Student: The target is an archaeal PIN domain-containing protein: MMFFVDATIFIKWVSASPKALSFEAALSGYVLYKISRGTPALTTTLVKDEVMIWLSRYRASKLEQFLKSLKALASLKIVAPLQKHEEEAVKMYGKYPLGISDLINLSVMKSYNIKVIYSTDKGFDSVPWVKRIFKELAQEGEFTEFLSMLKDKGVKFSFIYKK

The starting design is a 79-residue minibinder: MITKKQKFAADIVFVIMFGGGKDKESLDKIIEVVRKAKFLEKEQINDLIELLEKIKNTKGKESDEAYNKLMDKLLEVYN

Modelled complex:
Amino acid sequence: MMFFVDATIFIKWVSASPKALSFEAALSGYVLYKISRGTPALTTTLVKDEVMIWLSRYRASKLEQFLKSLKALASLKIVAPLQKHEEEAVKMYGKYPLGISDLINLSVMKSYNIKVIYSTDKGFDSVPWVKRIFKELAQEGEFTEFLSMLKDKGVKFSFIYKK
Amino acid sequence: MITKKQKFAADIVFVIMFGGGKDKESLDKIIEVVRKAKFLEKEQINDLIELLEKIKNTKGKESDEAYNKLMDKLLEVYN
Repeated sequence: MMFFVDATIFIKWVSASPKALSFEAALSGYVLYKISRGTPALTTTLVKDEVMIWLSRYRASKLEQFLKSLKALASLKIVAPLQKHEEEAVKMYGKYPLGISDLINLSVMKSYNIKVIYSTDKGFDSVPWVKRIFKELAQEGEFTEFLSMLKDKGVKFSFIYKK
Repeated sequence: MITKKQKFAADIVFVIMFGGGKDKESLDKIIEVVRKAKFLEKEQINDLIELLEKIKNTKGKESDEAYNKLMDKLLEVYN
């Protein structure tokens, strides 16, 4: 089953501190870890561009590294929106607490019959046909394995996780 | 299917790119992990450690260049 990944996941992870990793940053990194392990996912060039713009402003030395790191996310498909997706997004504008880029991504999701999004943005909860997953990831058994992998590489957590 | 080499490479790419590559404690731990990767060729292990040490011991442009070379080497292991 394929799911969509929005910019909040990437940005939360790239902005993380290895000295005090927050719970939400850990969940965001775990989404990317699942993709690196073969879980099929979709995102758009809008999402990629948003992450690159954020990096250019706040972590410019990571720009080239970010693009290279996407090659280790082999099950991530990145597609460009079409004008029809933009047109559909405009018709939805103002109906949900979501910006125009999020609405374009929703239109792309519909084209691919993707109803599940990994995102920290609760605005997606207002869309009846979309299921947003984030906090629920903490209940997956593989999340413990991901945290252990991080700990083995010297990452320190600002939270207590007990499974 | 993701192989053991692919998991190893992806995990390191993940940590050093998104958080760990600016932290000396994380770099030291990653060096330890690489030394124990007996499923890699000795030459690959040595190359990775050399780049990790350079990242740890240099600053600015030189460190960033070593970082990018490390990413290239890890992606070679991944493939």

How does it sit?

Tutor: Every structure and outcome here is computed, not measured. The binder's first helix lays Phe14, Met17 and Phe18 against a largely hydrophobic patch including target Trp13, Leu32, Tyr33 and Phe66, while its Asp11 pairs with target Arg37. Helix 2 lies by target Lys153, and helix 4 follows target Glu64 to Ala74.

Student: Suppose valine were introduced in place of the binder's Tyr67. What would happen to binding?

Tutor: It would likely improve, making this the best design so far. Both side chains rest on target Gln65 from helix 4. Binder Met71 now reaches that glutamine too, while binder Asn68 loses a backbone hydrogen bond, so the contacts leave the gain unexplained.

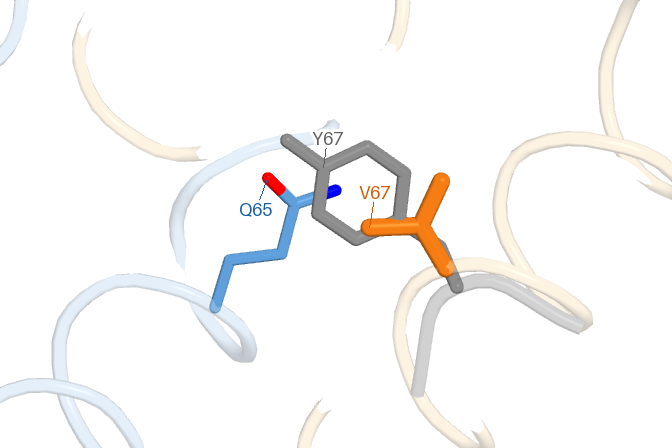
Valine (orange) in place of Tyr67 (gray), with target Gln65 (blue). Throughout, dashed lines are the polar contacts of just the one model drawn; the text counts only contacts that most of the models share.

Student: Could arginine in place of Phe14, with isoleucine in place of Val67, cost some grip?

Tutor: No, the predicted grip stays about as before, and neither is kept. Arginine retains target Trp13 and Leu32, perhaps through its hydrocarbon stem, but loses Tyr33, Ser36 and Leu73. Isoleucine still meets target Gln65.

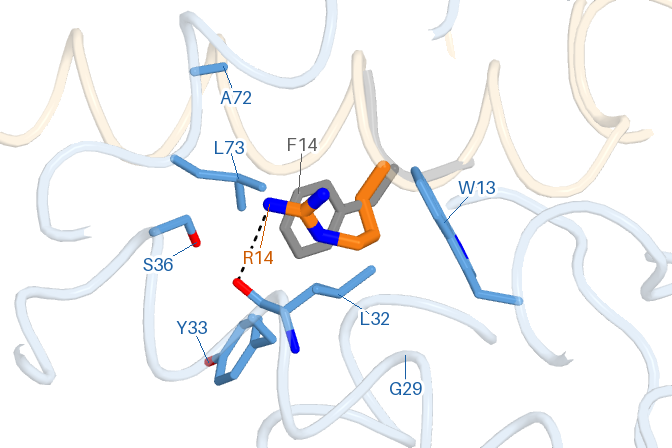
Arginine in place of Phe14, with target Trp13, Leu32 and Tyr33.

Student: With leucine in place of Phe14 and alanine in place of Met17, would binding suffer?

Tutor: No, it is predicted to improve, and both carry forward. Leucine keeps target Leu32 and Tyr33 and adds a backbone hydrogen bond to Trp13. Alanine only grazes the target, while binder Phe18 gains target Ser17, Pro18 and Lys62. Less bulk may let helix 1 settle, though neither swap can be credited alone.

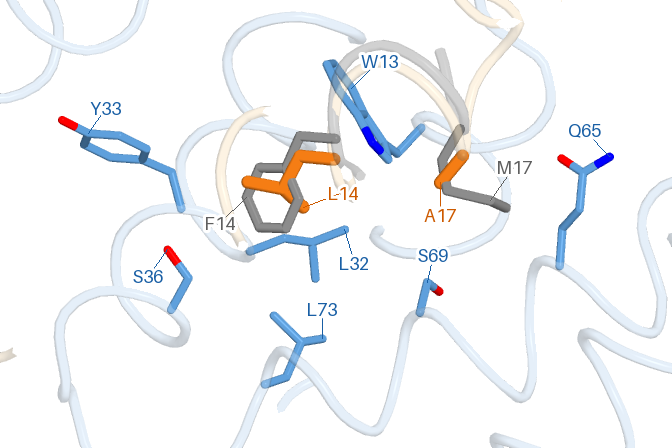
Leucine and alanine in place of Phe14 and Met17, with target Trp13, Leu32 and Ser69.

Student: What would arginine in place of Lys7 and leucine in place of Ile12 do?

Tutor: Probably very little, and neither stays. In helix 1, arginine leaves a positive charge beside target Arg37, and leucine leans on target Lys153 as isoleucine does.

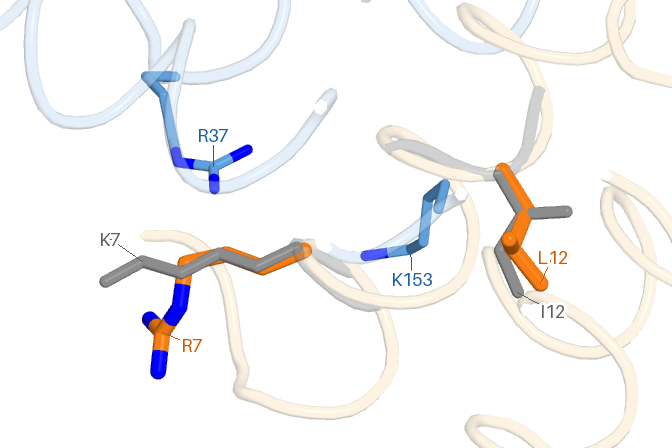
Arginine and leucine in place of Lys7 and Ile12, with target Arg37 and Lys153.

Student: Could methionine in place of Ala17 and alanine in place of Phe18 loosen the grip?

Tutor: No, the modelled grip tightens, and both join the best design so far. Methionine reaches target Trp13, Leu32 and Ser69, with a backbone hydrogen bond to Lys62. Of phenylalanine's broad footprint, alanine keeps only target Trp13. The patch may prefer bulk at binder position 17 to bulk at 18.

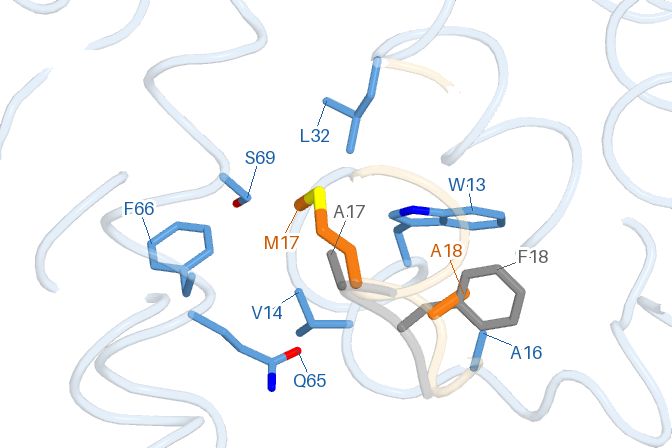
Methionine and alanine in place of Ala17 and Phe18, with target Trp13, Leu32 and Ser69.

Student: Would binding suffer with valine in place of Asp11 and serine in place of Ala18?

Tutor: Yes, it is expected to, so both are dropped. Valine touches target Tyr33, Met149 and Lys153 but forfeits the salt bridge to Arg37. Serine brings a polar group to target Trp13. Either could be responsible.

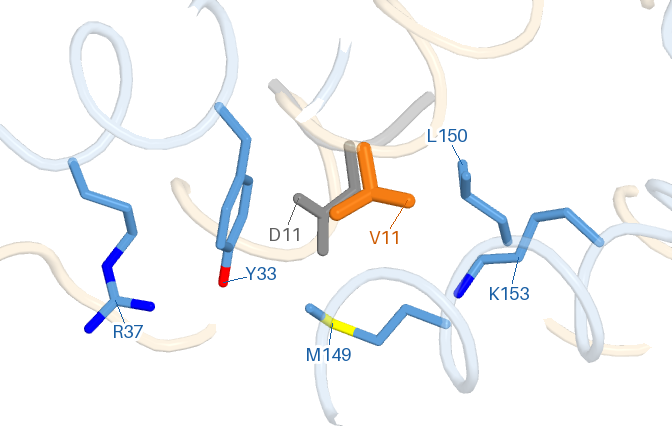
Valine in place of Asp11, with target Tyr33, Arg37 and Met149.

Student: Suppose a variant had tyrosine in place of Ile2 and leucine in place of Glu25?

Tutor: Binding would probably change little, and neither is adopted. Tyrosine, in a loop, keeps target Arg37 and adds Gly38. Leucine, in helix 2, trades the salt bridge with target Lys156 for packing against it and Gly154.

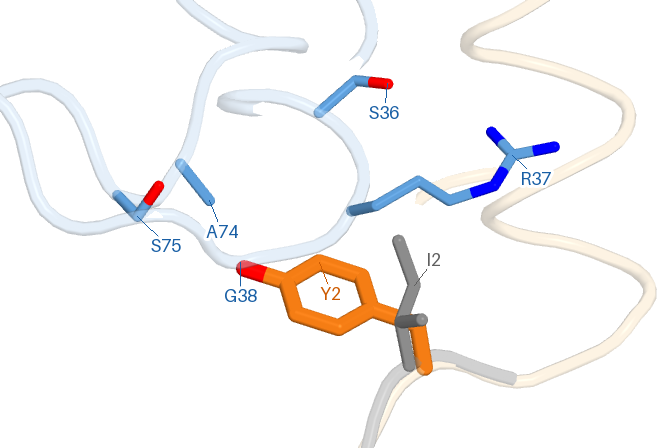
Tyrosine in place of Ile2, with target Arg37 and Gly38.

Student: Could asparagine in place of Val33 and threonine in place of Met71 weaken the hold?

Tutor: No, the computed hold is similar, and the design stays unchanged. Asparagine hydrogen-bonds from helix 2 to target Asp152, which valine only brushes. The shorter threonine keeps target Lys68 but loses Gln65 and Ser69. Gain and loss may cancel.

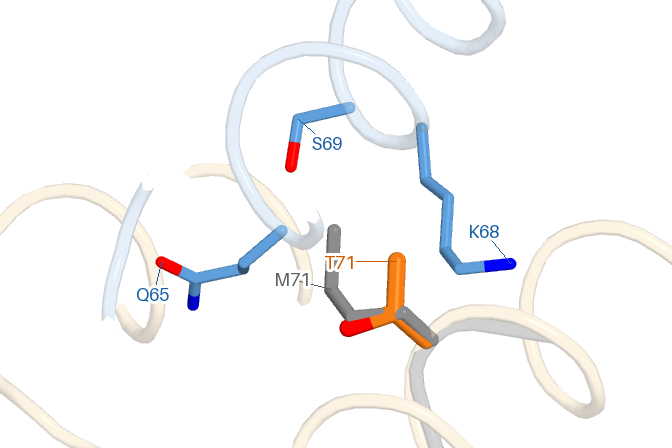
Threonine in place of Met71, with target Gln65, Lys68 and Ser69.

Student: With asparagine in place of Glu25 and phenylalanine in place of Leu75, would binding suffer?

Tutor: No, it would likely hold steady, and neither carries forward. Asparagine exchanges the salt bridge for a hydrogen bond to the backbone of target Gly154. In helix 4, phenylalanine covers target Lys68, Lys71 and Ala72 just as leucine does.

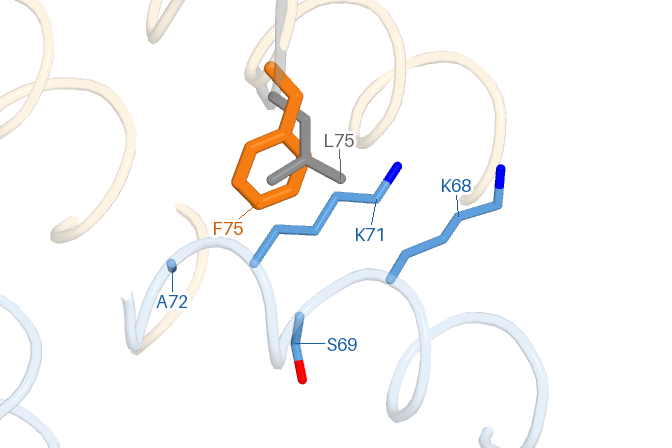
Phenylalanine in place of Leu75, with target Lys68, Lys71 and Ala72.

Student: What would happen with isoleucine in place of Leu14 and histidine in place of Ser26?

Tutor: Binding would probably weaken, so both are set aside. Isoleucine lies against target Trp13 and Tyr33 but loses Leu32, perhaps because it branches nearer the backbone. Histidine hydrogen-bonds to the backbone of target Lys153, while binder Ile30 loses that lysine. The cost could lie with either swap.

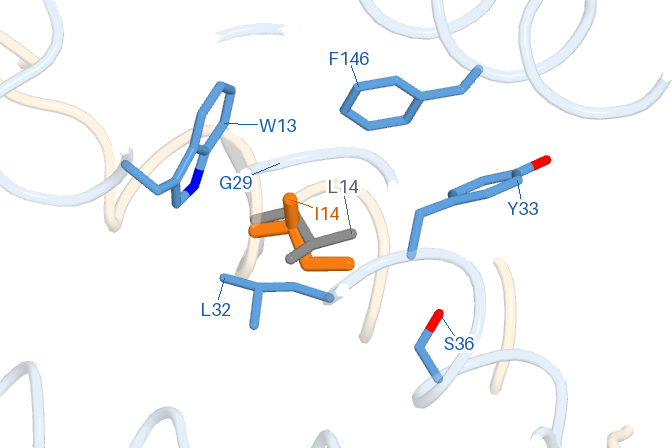
Isoleucine in place of Leu14, with target Trp13, Leu32 and Tyr33.

Student: Could lysine in place of Asp11 and tyrosine in place of Met17 cost some grip?

Tutor: Yes, the predicted grip loosens sharply, and neither is kept. Lysine puts a like charge beside target Arg37, plausibly turning attraction into repulsion. Tyrosine gains target Val14 and Phe66 but loses Leu32, and its rigid ring may fit less easily.

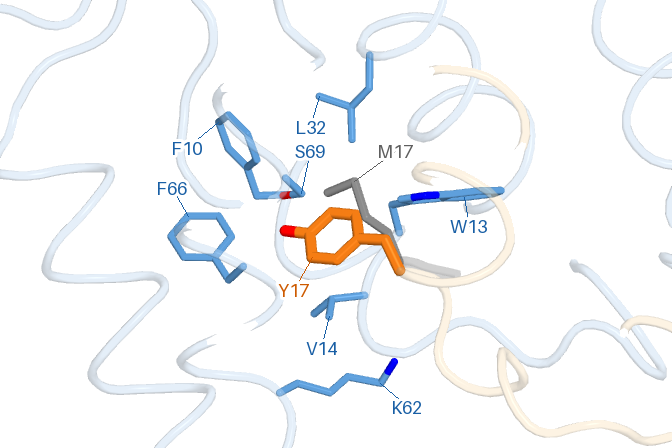
Tyrosine in place of Met17, with target Trp13, Leu32 and Phe66.

Student: Would methionine in place of Ile2 and threonine in place of Glu25 hurt binding?

Tutor: No, it is expected to hold steady, and neither stays. Methionine keeps target Arg37 and adds Ser36. Threonine rests on target Gly154 without the salt bridge to Lys156, which again looks dispensable.

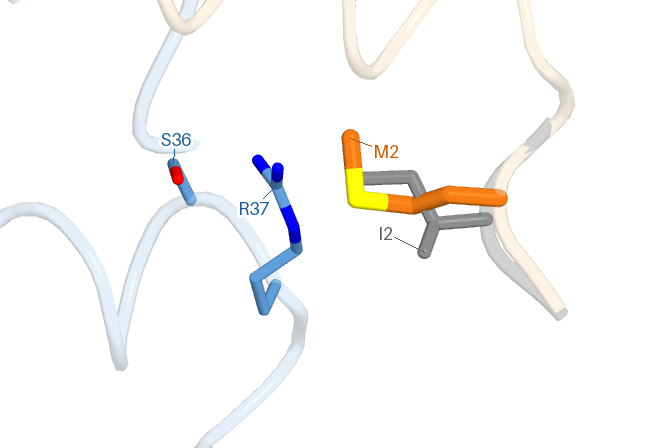
Methionine in place of Ile2, with target Ser36 and Arg37.

Student: Suppose leucine stood in place of Tyr78?

Tutor: Probably little change in binding, so tyrosine remains. Leucine keeps target Ala72 and loses Ala74, suggesting that this end of helix 4 needs no ring.

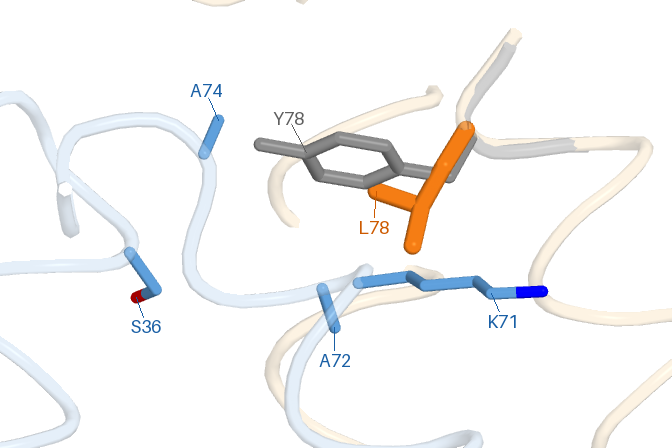
Leucine in place of Tyr78, with target Ala72 and Ala74.

Student: Could serine in place of Glu25 and aspartate in place of Asn68 loosen the hold?

Tutor: No, the modelled hold is much the same, and neither is adopted. Serine trades the salt bridge for a hydrogen bond to the backbone of target Gly154. Aspartate puts a like charge by target Glu64, asparagine's hydrogen-bond partner, but a backbone hydrogen bond to target Lys68 may compensate.

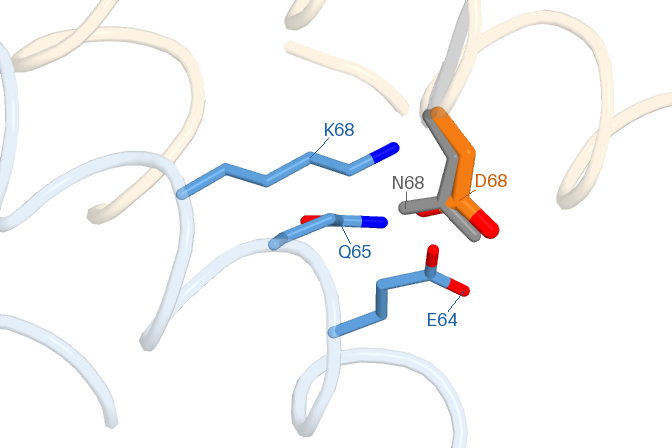
Aspartate in place of Asn68, with target Glu64 and Lys68.

Student: With asparagine in place of Asp11, would binding suffer?

Tutor: No, it would likely hold steady, and aspartate stays. Asparagine still touches target Met149 and replaces the salt bridge to Arg37 with a hydrogen bond. A neutral polar partner apparently suffices.

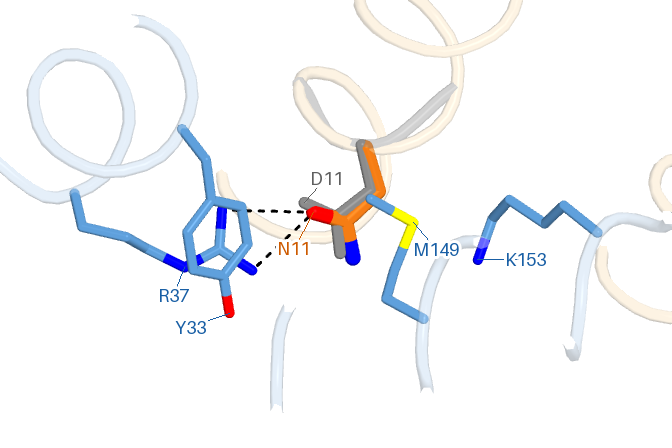
Asparagine in place of Asp11, with target Arg37 and Met149.

Student: What would lysine in place of Met17 and phenylalanine in place of Ala18 do?

Tutor: They would probably weaken binding, so both are dropped. Lysine lies along target Gln65, Phe66 and Ser69, giving up Trp13, Leu32 and the backbone bond to Lys62. Phenylalanine adds target Val14 and Phe66. Charge in a hydrophobic patch, renewed crowding, or both may be at fault.

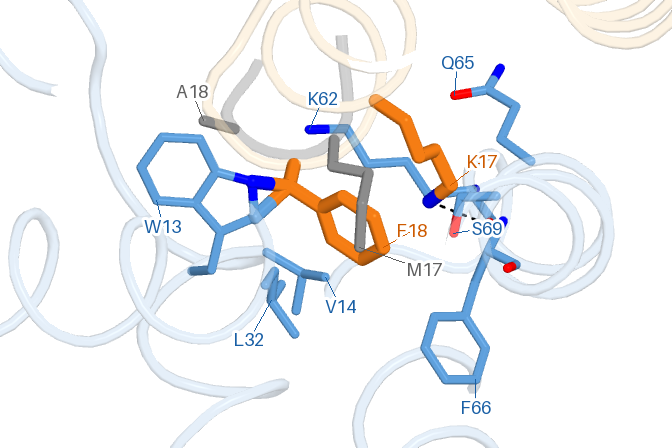
Lysine and phenylalanine in place of Met17 and Ala18, with target Trp13, Gln65 and Phe66.

Student: Could valine in place of Met17 cost some grip?

Tutor: No, the computed grip is about the same, and methionine remains. Valine keeps target Trp13 and the backbone bond to Lys62, exchanging Leu32 and Ser69 for Val14. A smaller hydrophobic side chain seems adequate.

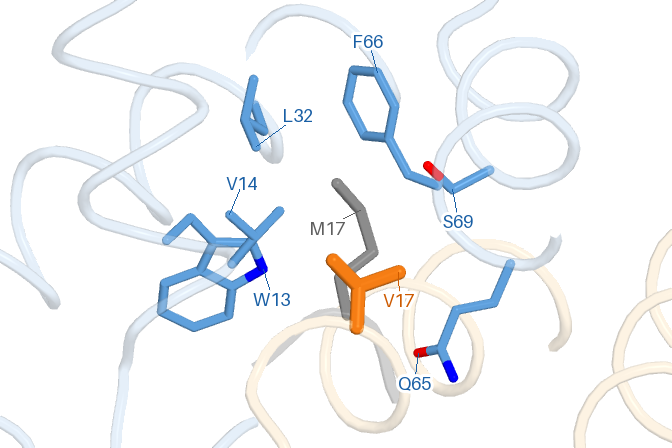
Valine in place of Met17, with target Trp13, Val14 and Leu32.

Student: Would binding suffer with alanine in place of Leu14 and tryptophan in place of Asp72?

Tutor: Yes, it is predicted to suffer greatly, and neither is kept. Alanine retains target Tyr33 but loses Leu32 and the backbone bond to Trp13, possibly leaving a gap. Tryptophan touches target Lys68 from helix 4 without aspartate's salt bridge. Their shares of the loss cannot be separated.

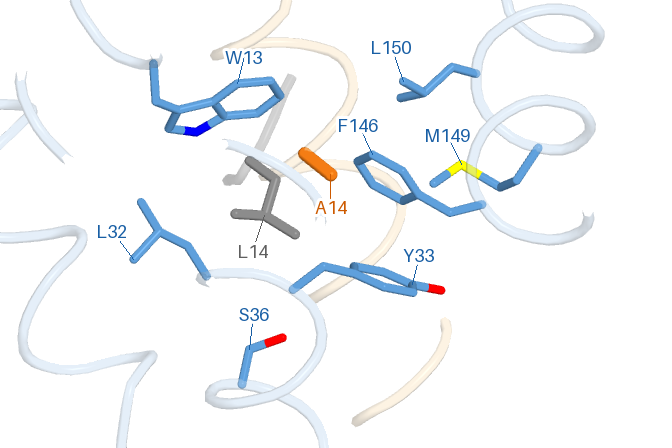
Alanine in place of Leu14, with target Trp13, Leu32 and Tyr33.

Student: Which design comes out best overall?

Tutor: The one with leucine in place of Phe14, alanine in place of Phe18 and valine in place of Tyr67. Its interface is confidently modelled, and it is predicted to bind far better than the start.

Its sequence is: MITKKQKFAADIVLVIMAGGGKDKESLDKIIEVVRKAKFLEKEQINDLIELLEKIKNTKGKESDEAVNKLMDKLLEVYN

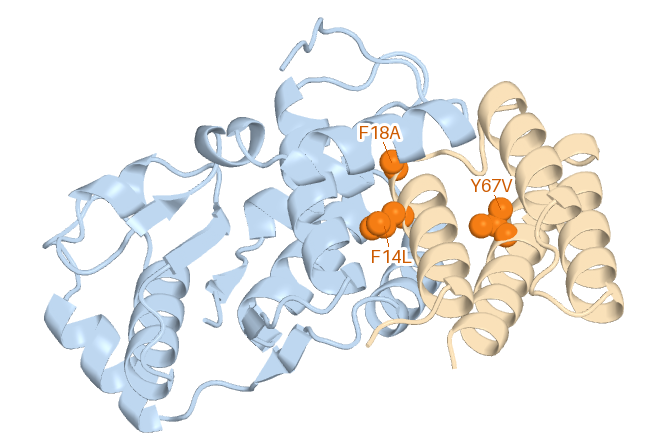
The final complex, with the target pale blue, the binder pale orange and side chains that differ from the start as orange spheres.

Student: What does this target want from a binder?

Tutor: The predictions favor moderate hydrophobic bulk on helix 1, facing target Trp13, Leu32 and Tyr33: leucine at binder position 14, methionine or valine at 17, and alanine at 18. They also favor aspartate or asparagine at 11 to partner target Arg37. On helix 4, valine does better than tyrosine at 67, and keeping Asp72 opposite target Lys68 looks prudent. Binder positions 2, 25 and 78 seem tolerant.

The predictions disfavor variants with valine or lysine at 11, isoleucine or alanine at 14, and lysine or tyrosine at 17. Each comes paired with another swap, so these are choices to avoid on suspicion rather than proof.